The target was a (S)-ureidoglycine aminohydrolase cupin domain-containing protein from Pseudomonadota.

Target sequence: MSLTPIPKGITLDQLDPWGTVADLGSEILEGDPRAFGRMTDGAPDSPVSAAFFGTTRSRFRMVYPFNEQATVVTGAVRLTDESTGQSTHFGVGDSWFVTKGTPVLWEILSDSFVKHYHAVA

Starting nanobody (VHH), numbered sequentially rather than by an antibody scheme: EVQLVESGGGVVQPGGSLRLSCAASGFTLSRYMMYWYRQAAGIERELIAAIFPSGSKYYVDSVKGRFTISRDNSENTMYLQMNSLRAEDTGLYYCARNKSRNWLDPDLSRRIWGQGTLVTVSS

Predicted starting complex, target first:
């Protein structure tokens, strides 16, 4: 399939449980953030993939394992690029691009949060 | 020592079924994302199916509806039920685990592999 619609308004309960954000290599700082997701293109091991990812109110750190463009679908998040100290608030419809290797602090500001992302290893 | 041992391969006619097993030792299978890969002659290993720590499952399009991944946590064993087998399903089947719990990592050099079990679908 060469064109896949990415629907807006996807909520956490429409996604599949994947485990916890710690299972994704994150360091949990606050909360009990479980990971939810659904691939929209590619396989979990694909060098190019796209998916919904969702979680709940929490704080956690990660180092990005790939380049990513993402758009917030539900909720809000504050991301801090820990290499620069820059913090940015993202709400529904806001997007970011982050490069592989960037250390990022995630602060989920809503009860639930969903993004759609496109990842390139 | 982490080990993965595949079994259940064999010769089957087109349309037939096989059930593969992946016995894990040295770790708790349900704490890691687990994969089935296959390798046909002259082709790189390709992902077939995966099972998340949560129990959620992923399949590539070519096997959806024909193959079922599952696990038995009390036996520390993962399975691949293969139905409606086709000649193009012939190959070595490997189970794998990520080296770390960062399971969205696409780098195959960071997998731990079993030795493989041969499936031959002969006409």
């Amino acid at each position: 399939m060469s064109l896949t619609p990415i629907p807006k308004g996807i909520t956490l309960d429409q996604l599949d449980p994947w485990g916890t954000v710690a299972d994704l290599g994150s360091e949990i700082l606050e909360g009990d953030p479980r990971a939810f997701g659904r691939m929209t293109d590619g396989a979990p091991d694909s060098p190019v993939s796209a998916a919904f990812f969702g979680t709940t109110r929490s704080r956690f750190r990660m180092v990005y394992p790939f380049n990513e463009q993402a758009t917030v679908v539900t909720g809000a998040v504050r991301l801090t690029d820990e290499s620069t100290g820059q913090s940015t608030h993202f709400g529904v419809g806001d997007s970011w691009f982050v490069t592989k290797g960037t250390p990022v602090l995630w602060e989920i500001l809503s009860d639930s949060f969903v993004k759609h992302y496109h990842a390139v290893a | 020592e982490v080990q993965l041992v595949e079994s259940g391969g064999g010769v089957v006619q087109p349309g037939g079924s096989l059930r593969l097993s992946c016995a894990a030792s040295g770790f708790t299978l349900s704490r890691y994302m687990m994969y089935w890969y296959r390798q046909a002659a002259g082709i790189e290993r390709e992902l077939i199916a995966a099972i998340f720590p949560s129990g959620s499952k992923y399949y590539v399009d070519s096997v959806k509806g024909r193959f079922t991944i599952s696990r038995d946590n009390s036996e520390n064993t993962m399975y691949l039920q293969m139905n409606s087998l086709r000649a193009e399903d012939t190959g070595l089947y490997y189970c794998a685990r990520n080296k770390s719990r960062n399971w969205l990592d696409p780098d195959l050099s960071r997998r731990i592999w079993g030795q493989g079990t041969l499936v031959t679908v002969s006409s």

All structures and binding effects described here were computed, not measured.

Round 1 made the mutation F52L in the starting design, which served as the first reference. F52, in the binder's CDR2, had rested against target W18. The variant came out far behind in the prediction, and it could not be placed reliably on the target. Leucine is hydrophobic but lacks the broad, flat face of phenylalanine, which suggested that hydrophobicity alone was not enough beside the target's tryptophan.

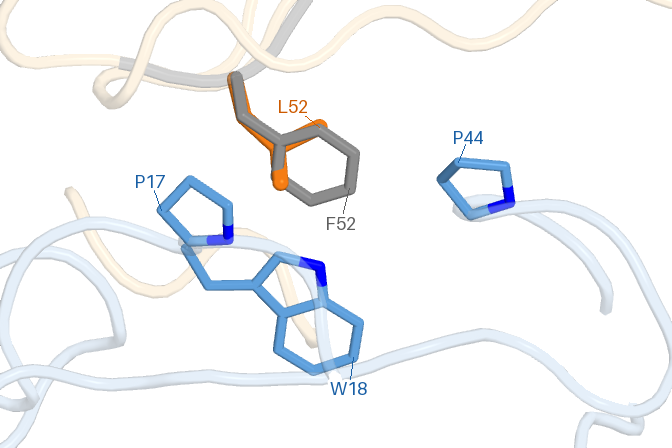
F52L near target P17, W18 and P44, with the old side chain in gray, the new one in orange and target residues in blue. In every panel, a dashed line is a polar contact in that particular model; the discussion ignores those that don't recur across predictions.

Round 2 paired R31T in CDR1 with L104F in CDR3. Binder R31 had only grazed target D23, while L104 lay against target L24. The prediction put the pair about level with the reference, and it was not kept. T31 made no lasting contact, whereas F104 reached target W18 and F66 as well as L24. The wider contact brought no net gain, so either it added little or the loss of the arginine offset it.

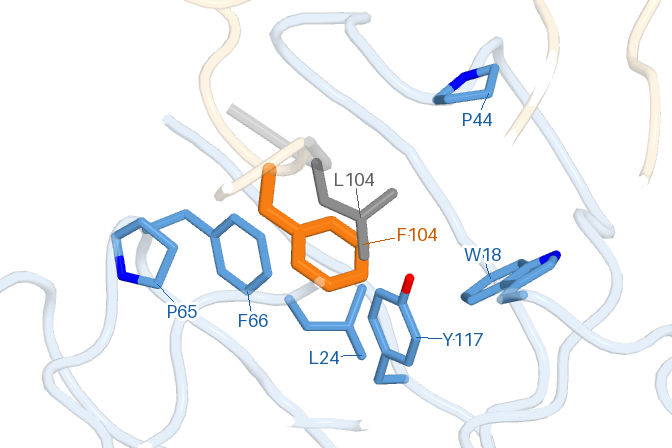
L104F among target W18, L24, P44 and F66.

In round 3, F52V was combined with P106M, replacing the ring beside target W18 and a CDR3 proline that touched target A121. This design fell far behind in the prediction and had no dependable binding geometry. Given round 1, removal of the aromatic ring was a plausible cause, although the effect of P106M could not be separated from it.

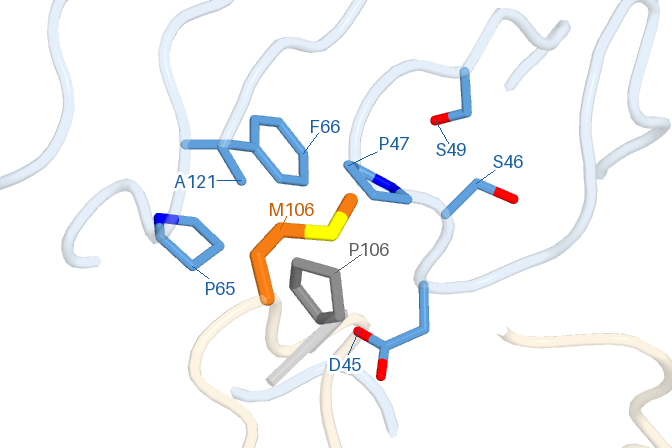
P106M near target D45, S46, F66 and A121.

Round 4 introduced two CDR2 mutations, P53L and Y58H. Binder P53 had contacted target D23, and Y58 had covered A43 and P44 in a target loop. The prediction left the variant far behind the reference, with its position on the target uncertain. Losing the proline may have loosened CDR2, or the smaller, more polar histidine may have covered the target loop less well. Neither mutation was tested alone.

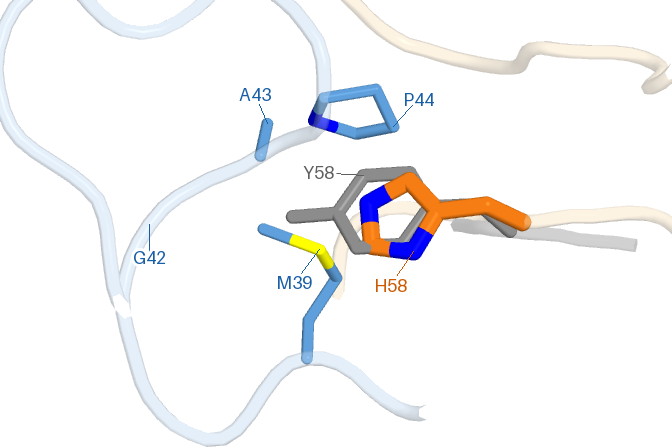
Y58H beside target M39, G42, A43 and P44.

Round 5 changed neighbouring CDR3 residues through N102H and W103V. N102 had lain against target L24 and G25, and W103 against target W18 and L24. The variant came out roughly even in the prediction, so the reference stayed. H102 retained only the G25 contact, while V103 touched target D23 and L24 and formed a main-chain hydrogen bond with D23. Elsewhere, binder L104 gained contacts with target W18 and P44, and binder S54 lost its contact with W18. This rearrangement may have compensated for the missing tryptophan.

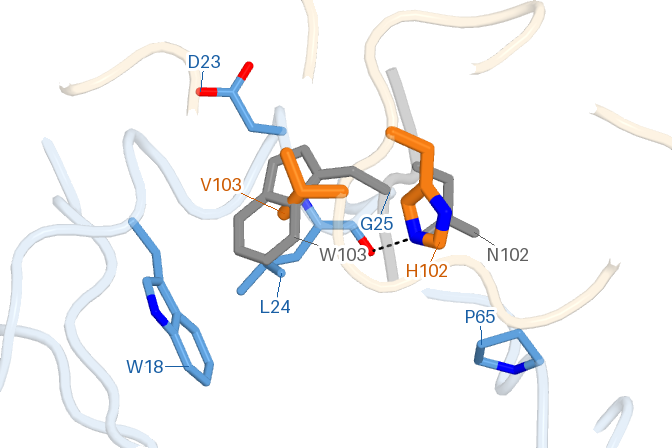
W103V and N102H with target W18, D23, L24 and G25.

Round 6 used W103V again, this time with S56D. Binder S56, in CDR2, had hydrogen-bonded to the backbone of target P17, and W103 had touched target W18 and L24. Together the mutations came out behind in the prediction, and no trustworthy model of the complex emerged. Because valine had been tolerated in round 5, suspicion fell on the aspartate, whose charged side chain cannot donate a hydrogen bond to a backbone carbonyl. However, N102H might have masked a cost of the valine in that round.

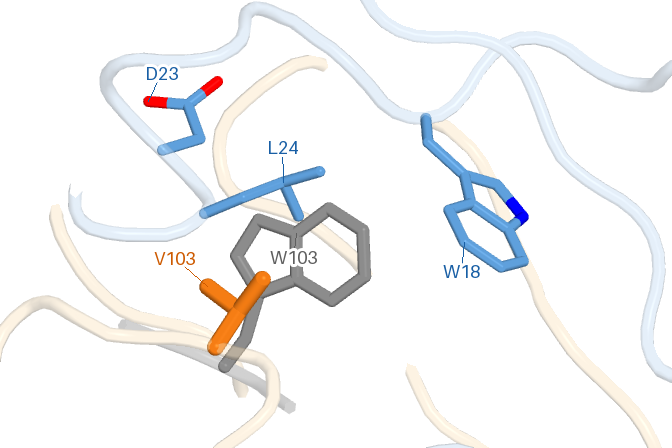
W103V next to target W18, D23 and L24.

Round 7 combined F52Y and S54A in CDR2. F52 had contacted target W18, while S54 sat against target P17 and W18 and hydrogen-bonded to the P17 backbone. The design came out far ahead in the prediction and became the reference. Y52 stayed against W18. A54 kept both packing contacts and, in place of the serine's bond, formed a main-chain hydrogen bond with W18. The smaller residue may have let CDR2 settle against the target strand, while tyrosine preserved the aromatic face, but the gain could be assigned only to the pair.

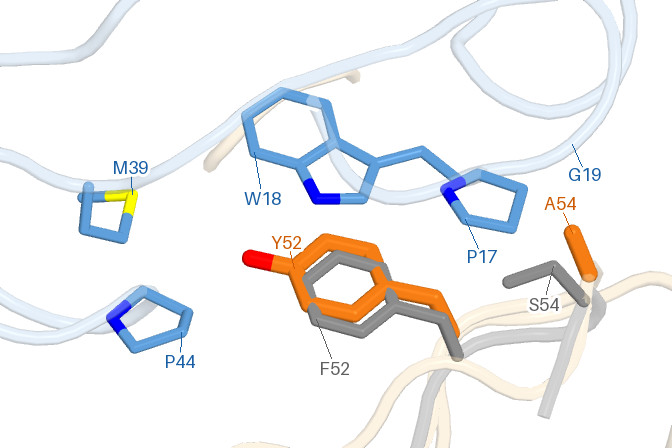
S54A and F52Y near target P17, W18, G19 and M39.

Round 8 applied Y52R to the new reference, exchanging the ring on target W18 for a long, positively charged side chain. In the prediction, the arginine variant finished behind. R52 still lay against W18, and binder L47 and L108 picked up contacts with target P44 and D45, respectively, but the main-chain bond between binder A54 and target W18 disappeared. Arginine's flat guanidinium group can stack on tryptophan, so it probably stood in for the ring in part, without holding CDR2 in the same position.

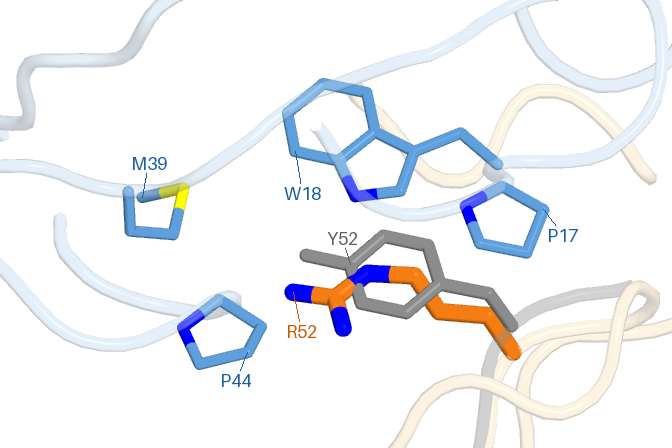
Y52R with target P17, W18, M39 and P44.

R31N and S56V were tested together in round 9. Binder R31 had made marginal contact with target D23, and S56 had bonded to the backbone of target P17. The result was far behind in the prediction, without a well-defined complex. Position 31 had been changed with little net effect in round 2, making S56V the likelier cause. Valine has no hydroxyl, and its branched side chain may have crowded the target strand.

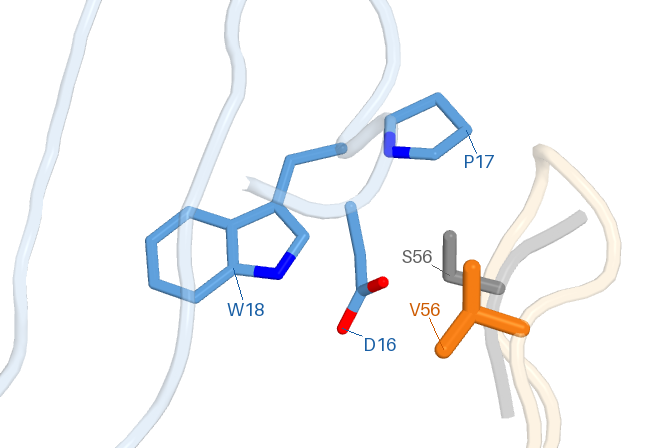
S56V alongside target D16, P17 and W18.

Round 10 joined S56D to W103Y, altering the serine bonded to target P17 and the tryptophan lying on target W18 and L24. The prediction ranked this combination far behind the reference and gave it no reliable placement. Every variant so far with a larger residue at binder position 56 had lost ground, consistent with limited room there. Each had carried a second mutation, though, and W103Y could have contributed here.

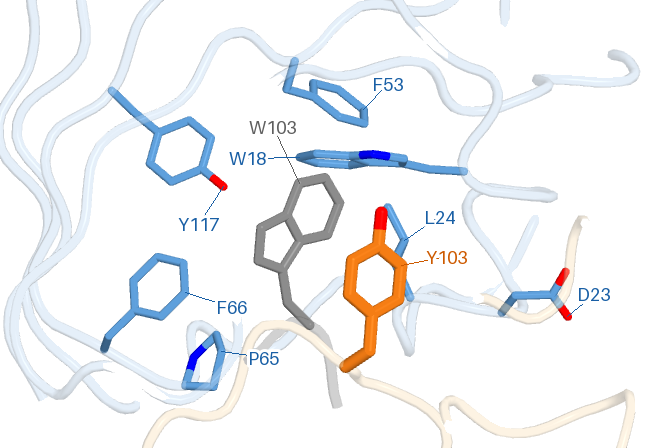
W103Y among target W18, D23, L24 and F66.

Round 11 made the single mutation Y52L at the binder's contact with target W18. Leucine came out far behind tyrosine in the prediction, and the binding geometry was unresolved. The agreement with round 1 suggested that a flat side chain was needed here whether binder position 54 held serine or alanine.

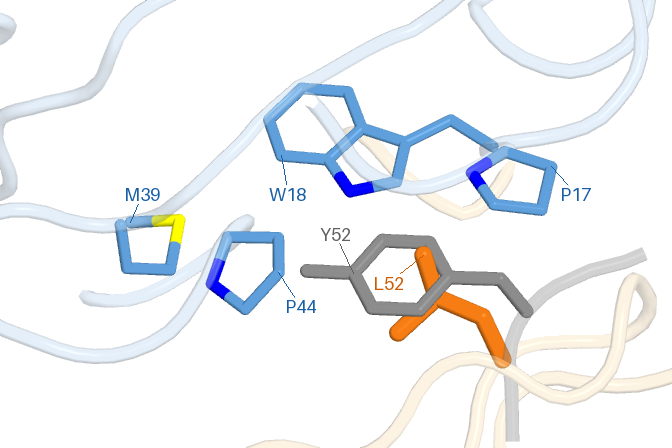
Y52L beside target P17, W18, M39 and P44.

In round 12, Y52E put an acidic residue in place of the same tyrosine on target W18. The variant ended far behind in the prediction, with no credible arrangement of the two proteins. Glutamate offers little surface for stacking, and burying its charge beside a tryptophan would probably be costly. The milder loss with arginine implied that the shape of the side chain or the sign of its charge mattered.

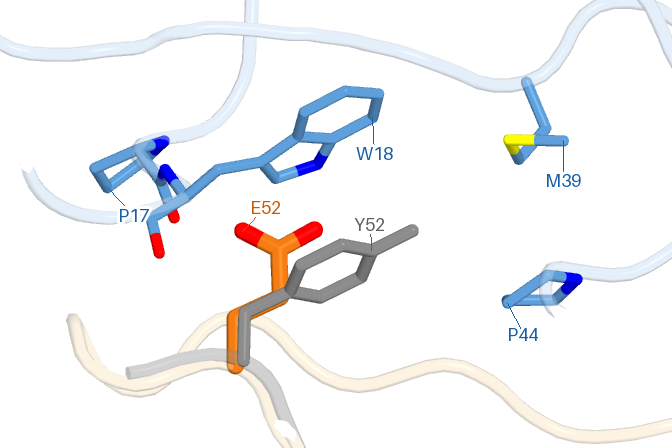
Y52E, laid onto the earlier design's pose, near target P17, W18, M39 and P44.

Round 13 brought together A54F and Y58M. Binder A54 had fitted against target P17 and W18, bonding to the W18 main chain, and Y58 had rested on target A43 and P44. The prediction placed the double mutant far behind, and its contacts could not be determined with confidence. Phenylalanine was probably too large for a site where the two backbones met. Loss of the ring at binder position 58 may have added to the penalty.

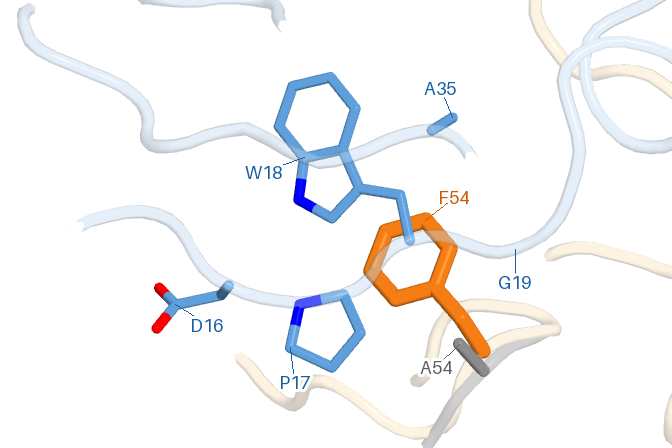
A54F, laid onto the earlier design's pose, by target D16, P17, W18 and G19.

Round 14 tested M33Q in CDR1 with L104V in CDR3. In the reference, M33 contacted target P44 and L104 contacted target F66. This variant came out behind in the prediction. Q33 only brushed P44, and V104 scarcely reached target P65 and F66. A more polar residue at one site and a shorter one at the other appeared to have thinned the hydrophobic packing, although their separate costs were unknown.

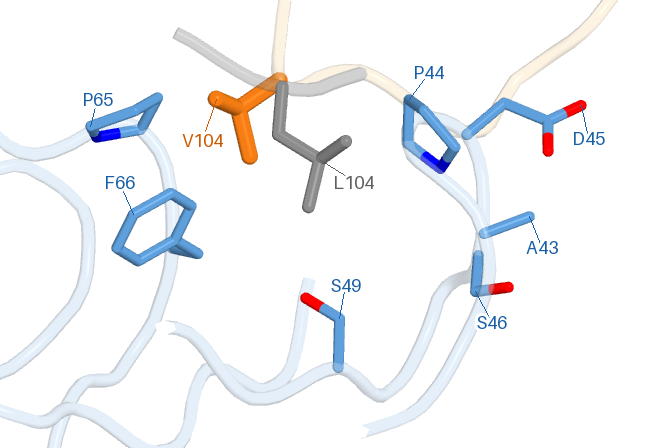
L104V near target P44, D45, P65 and F66.

Round 15 combined Y58W with W103I. Binder Y58 had lain over target A43 and P44, and W103 against target W18 and L24. The pair moved ahead in the prediction, and both mutations were carried into the reference. W58 and I103 preserved those contacts, I103 added a main-chain hydrogen bond with target D23, and binder framework residue L47 gained a contact with target P44. The bond to D23 had also appeared with valine in round 5, suggesting that a compact, branched residue let the CDR3 backbone approach the target helix. The larger ring at position 58 may also have covered the target loop better, and neither effect was isolated.

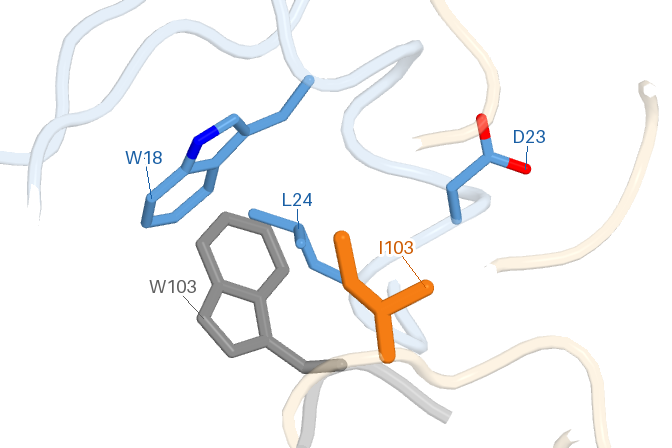
W103I, with the old binder laid onto the new pose, beside target W18, D23 and L24.

In round 16, Y52R was paired with N102Y. In the updated reference, binder Y52 touched target W18 and N102 touched target L24. The design came out far behind in the prediction. R52 remained on W18 and Y102 contacted target D23 and G25, but binder A54 again lost its main-chain bond to W18. That repeated loss supported a role for Y52 in positioning CDR2. The larger drop than in round 8 could have reflected either N102Y or the changed reference.

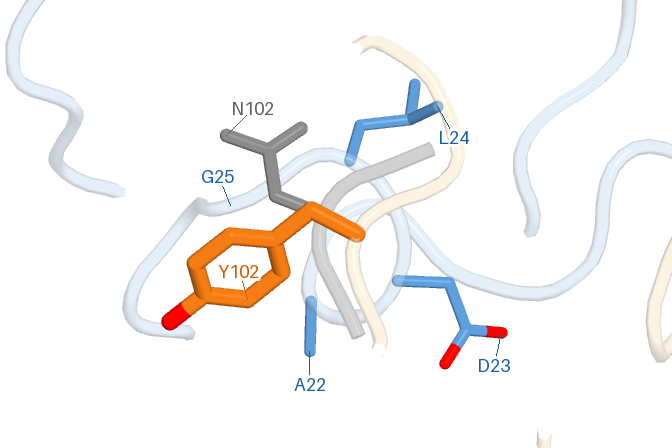
N102Y next to target A22, D23, L24 and G25.

Round 17 made the mutation S56G, removing the side chain of the binder residue that hydrogen-bonded to the backbone of target P17. Glycine came out ahead in the prediction, and this variant became the reference. G56 bonded to P17 through its own main chain, and binder W58 now also reached target M39. Glycine's small size and conformational freedom probably allowed a closer fit to the target strand, which would agree with the losses in variants carrying aspartate or valine here.

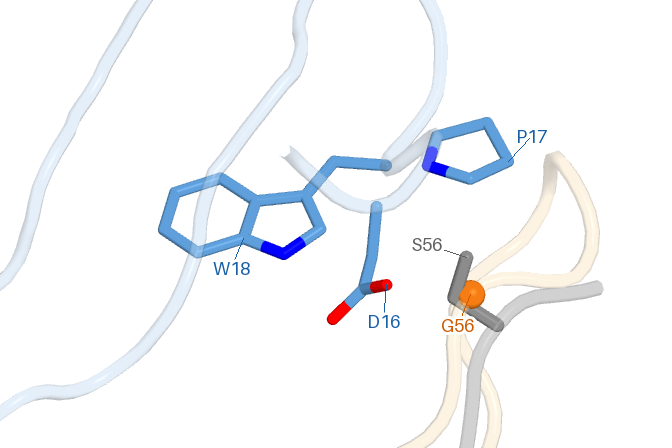
S56G alongside target D16, P17 and W18.

The round 17 design was the best overall. It carried F52Y, S54A, S56G, Y58W and W103I, came out far ahead of the starting nanobody in the prediction, and had a confidently modelled interface.

Final sequence: EVQLVESGGGVVQPGGSLRLSCAASGFTLSRYMMYWYRQAAGIERELIAAIYPAGGKWYVDSVKGRFTISRDNSENTMYLQMNSLRAEDTGLYYCARNKSRNILDPDLSRRIWGQGTLVTVSS

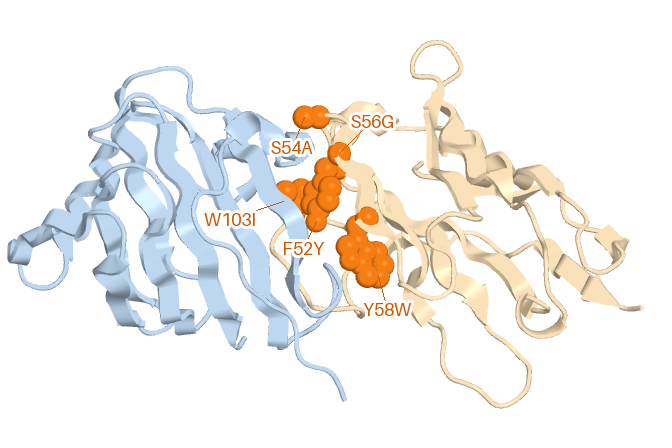
The whole final complex, with the target in pale blue, the binder in pale orange and the side chains that differ from the start as orange spheres.

Overall, the predictions favored a binder whose CDR2 lay close against target P17 and W18. This called for an aromatic ring at binder position 52, tyrosine in the best design, and very small residues at 54 and 56, where alanine and glycine bonded to the target backbone through their own. A large aromatic residue at 58 covered target M39, A43 and P44. In CDR3, the favored design placed a branched aliphatic residue at 103 against target W18, D23 and L24, and leucine at 104 against target L24 and F66. Binder M33 and L47 supplied hydrophobic contact with target P44, while L47, P106 and a hydrogen bond from framework Y37 engaged target D45, although Y37 and L47 were never varied.

The clearest mutations to avoid in the predictions were aliphatic or charged replacements at binder position 52. On the weaker evidence of paired mutations, the predictions also disfavored a bulky residue at 54, acidic or branched residues at 56, smaller residues than tyrosine at 58, loss of the proline at 53, and reduced hydrophobic contact at 33 and 104.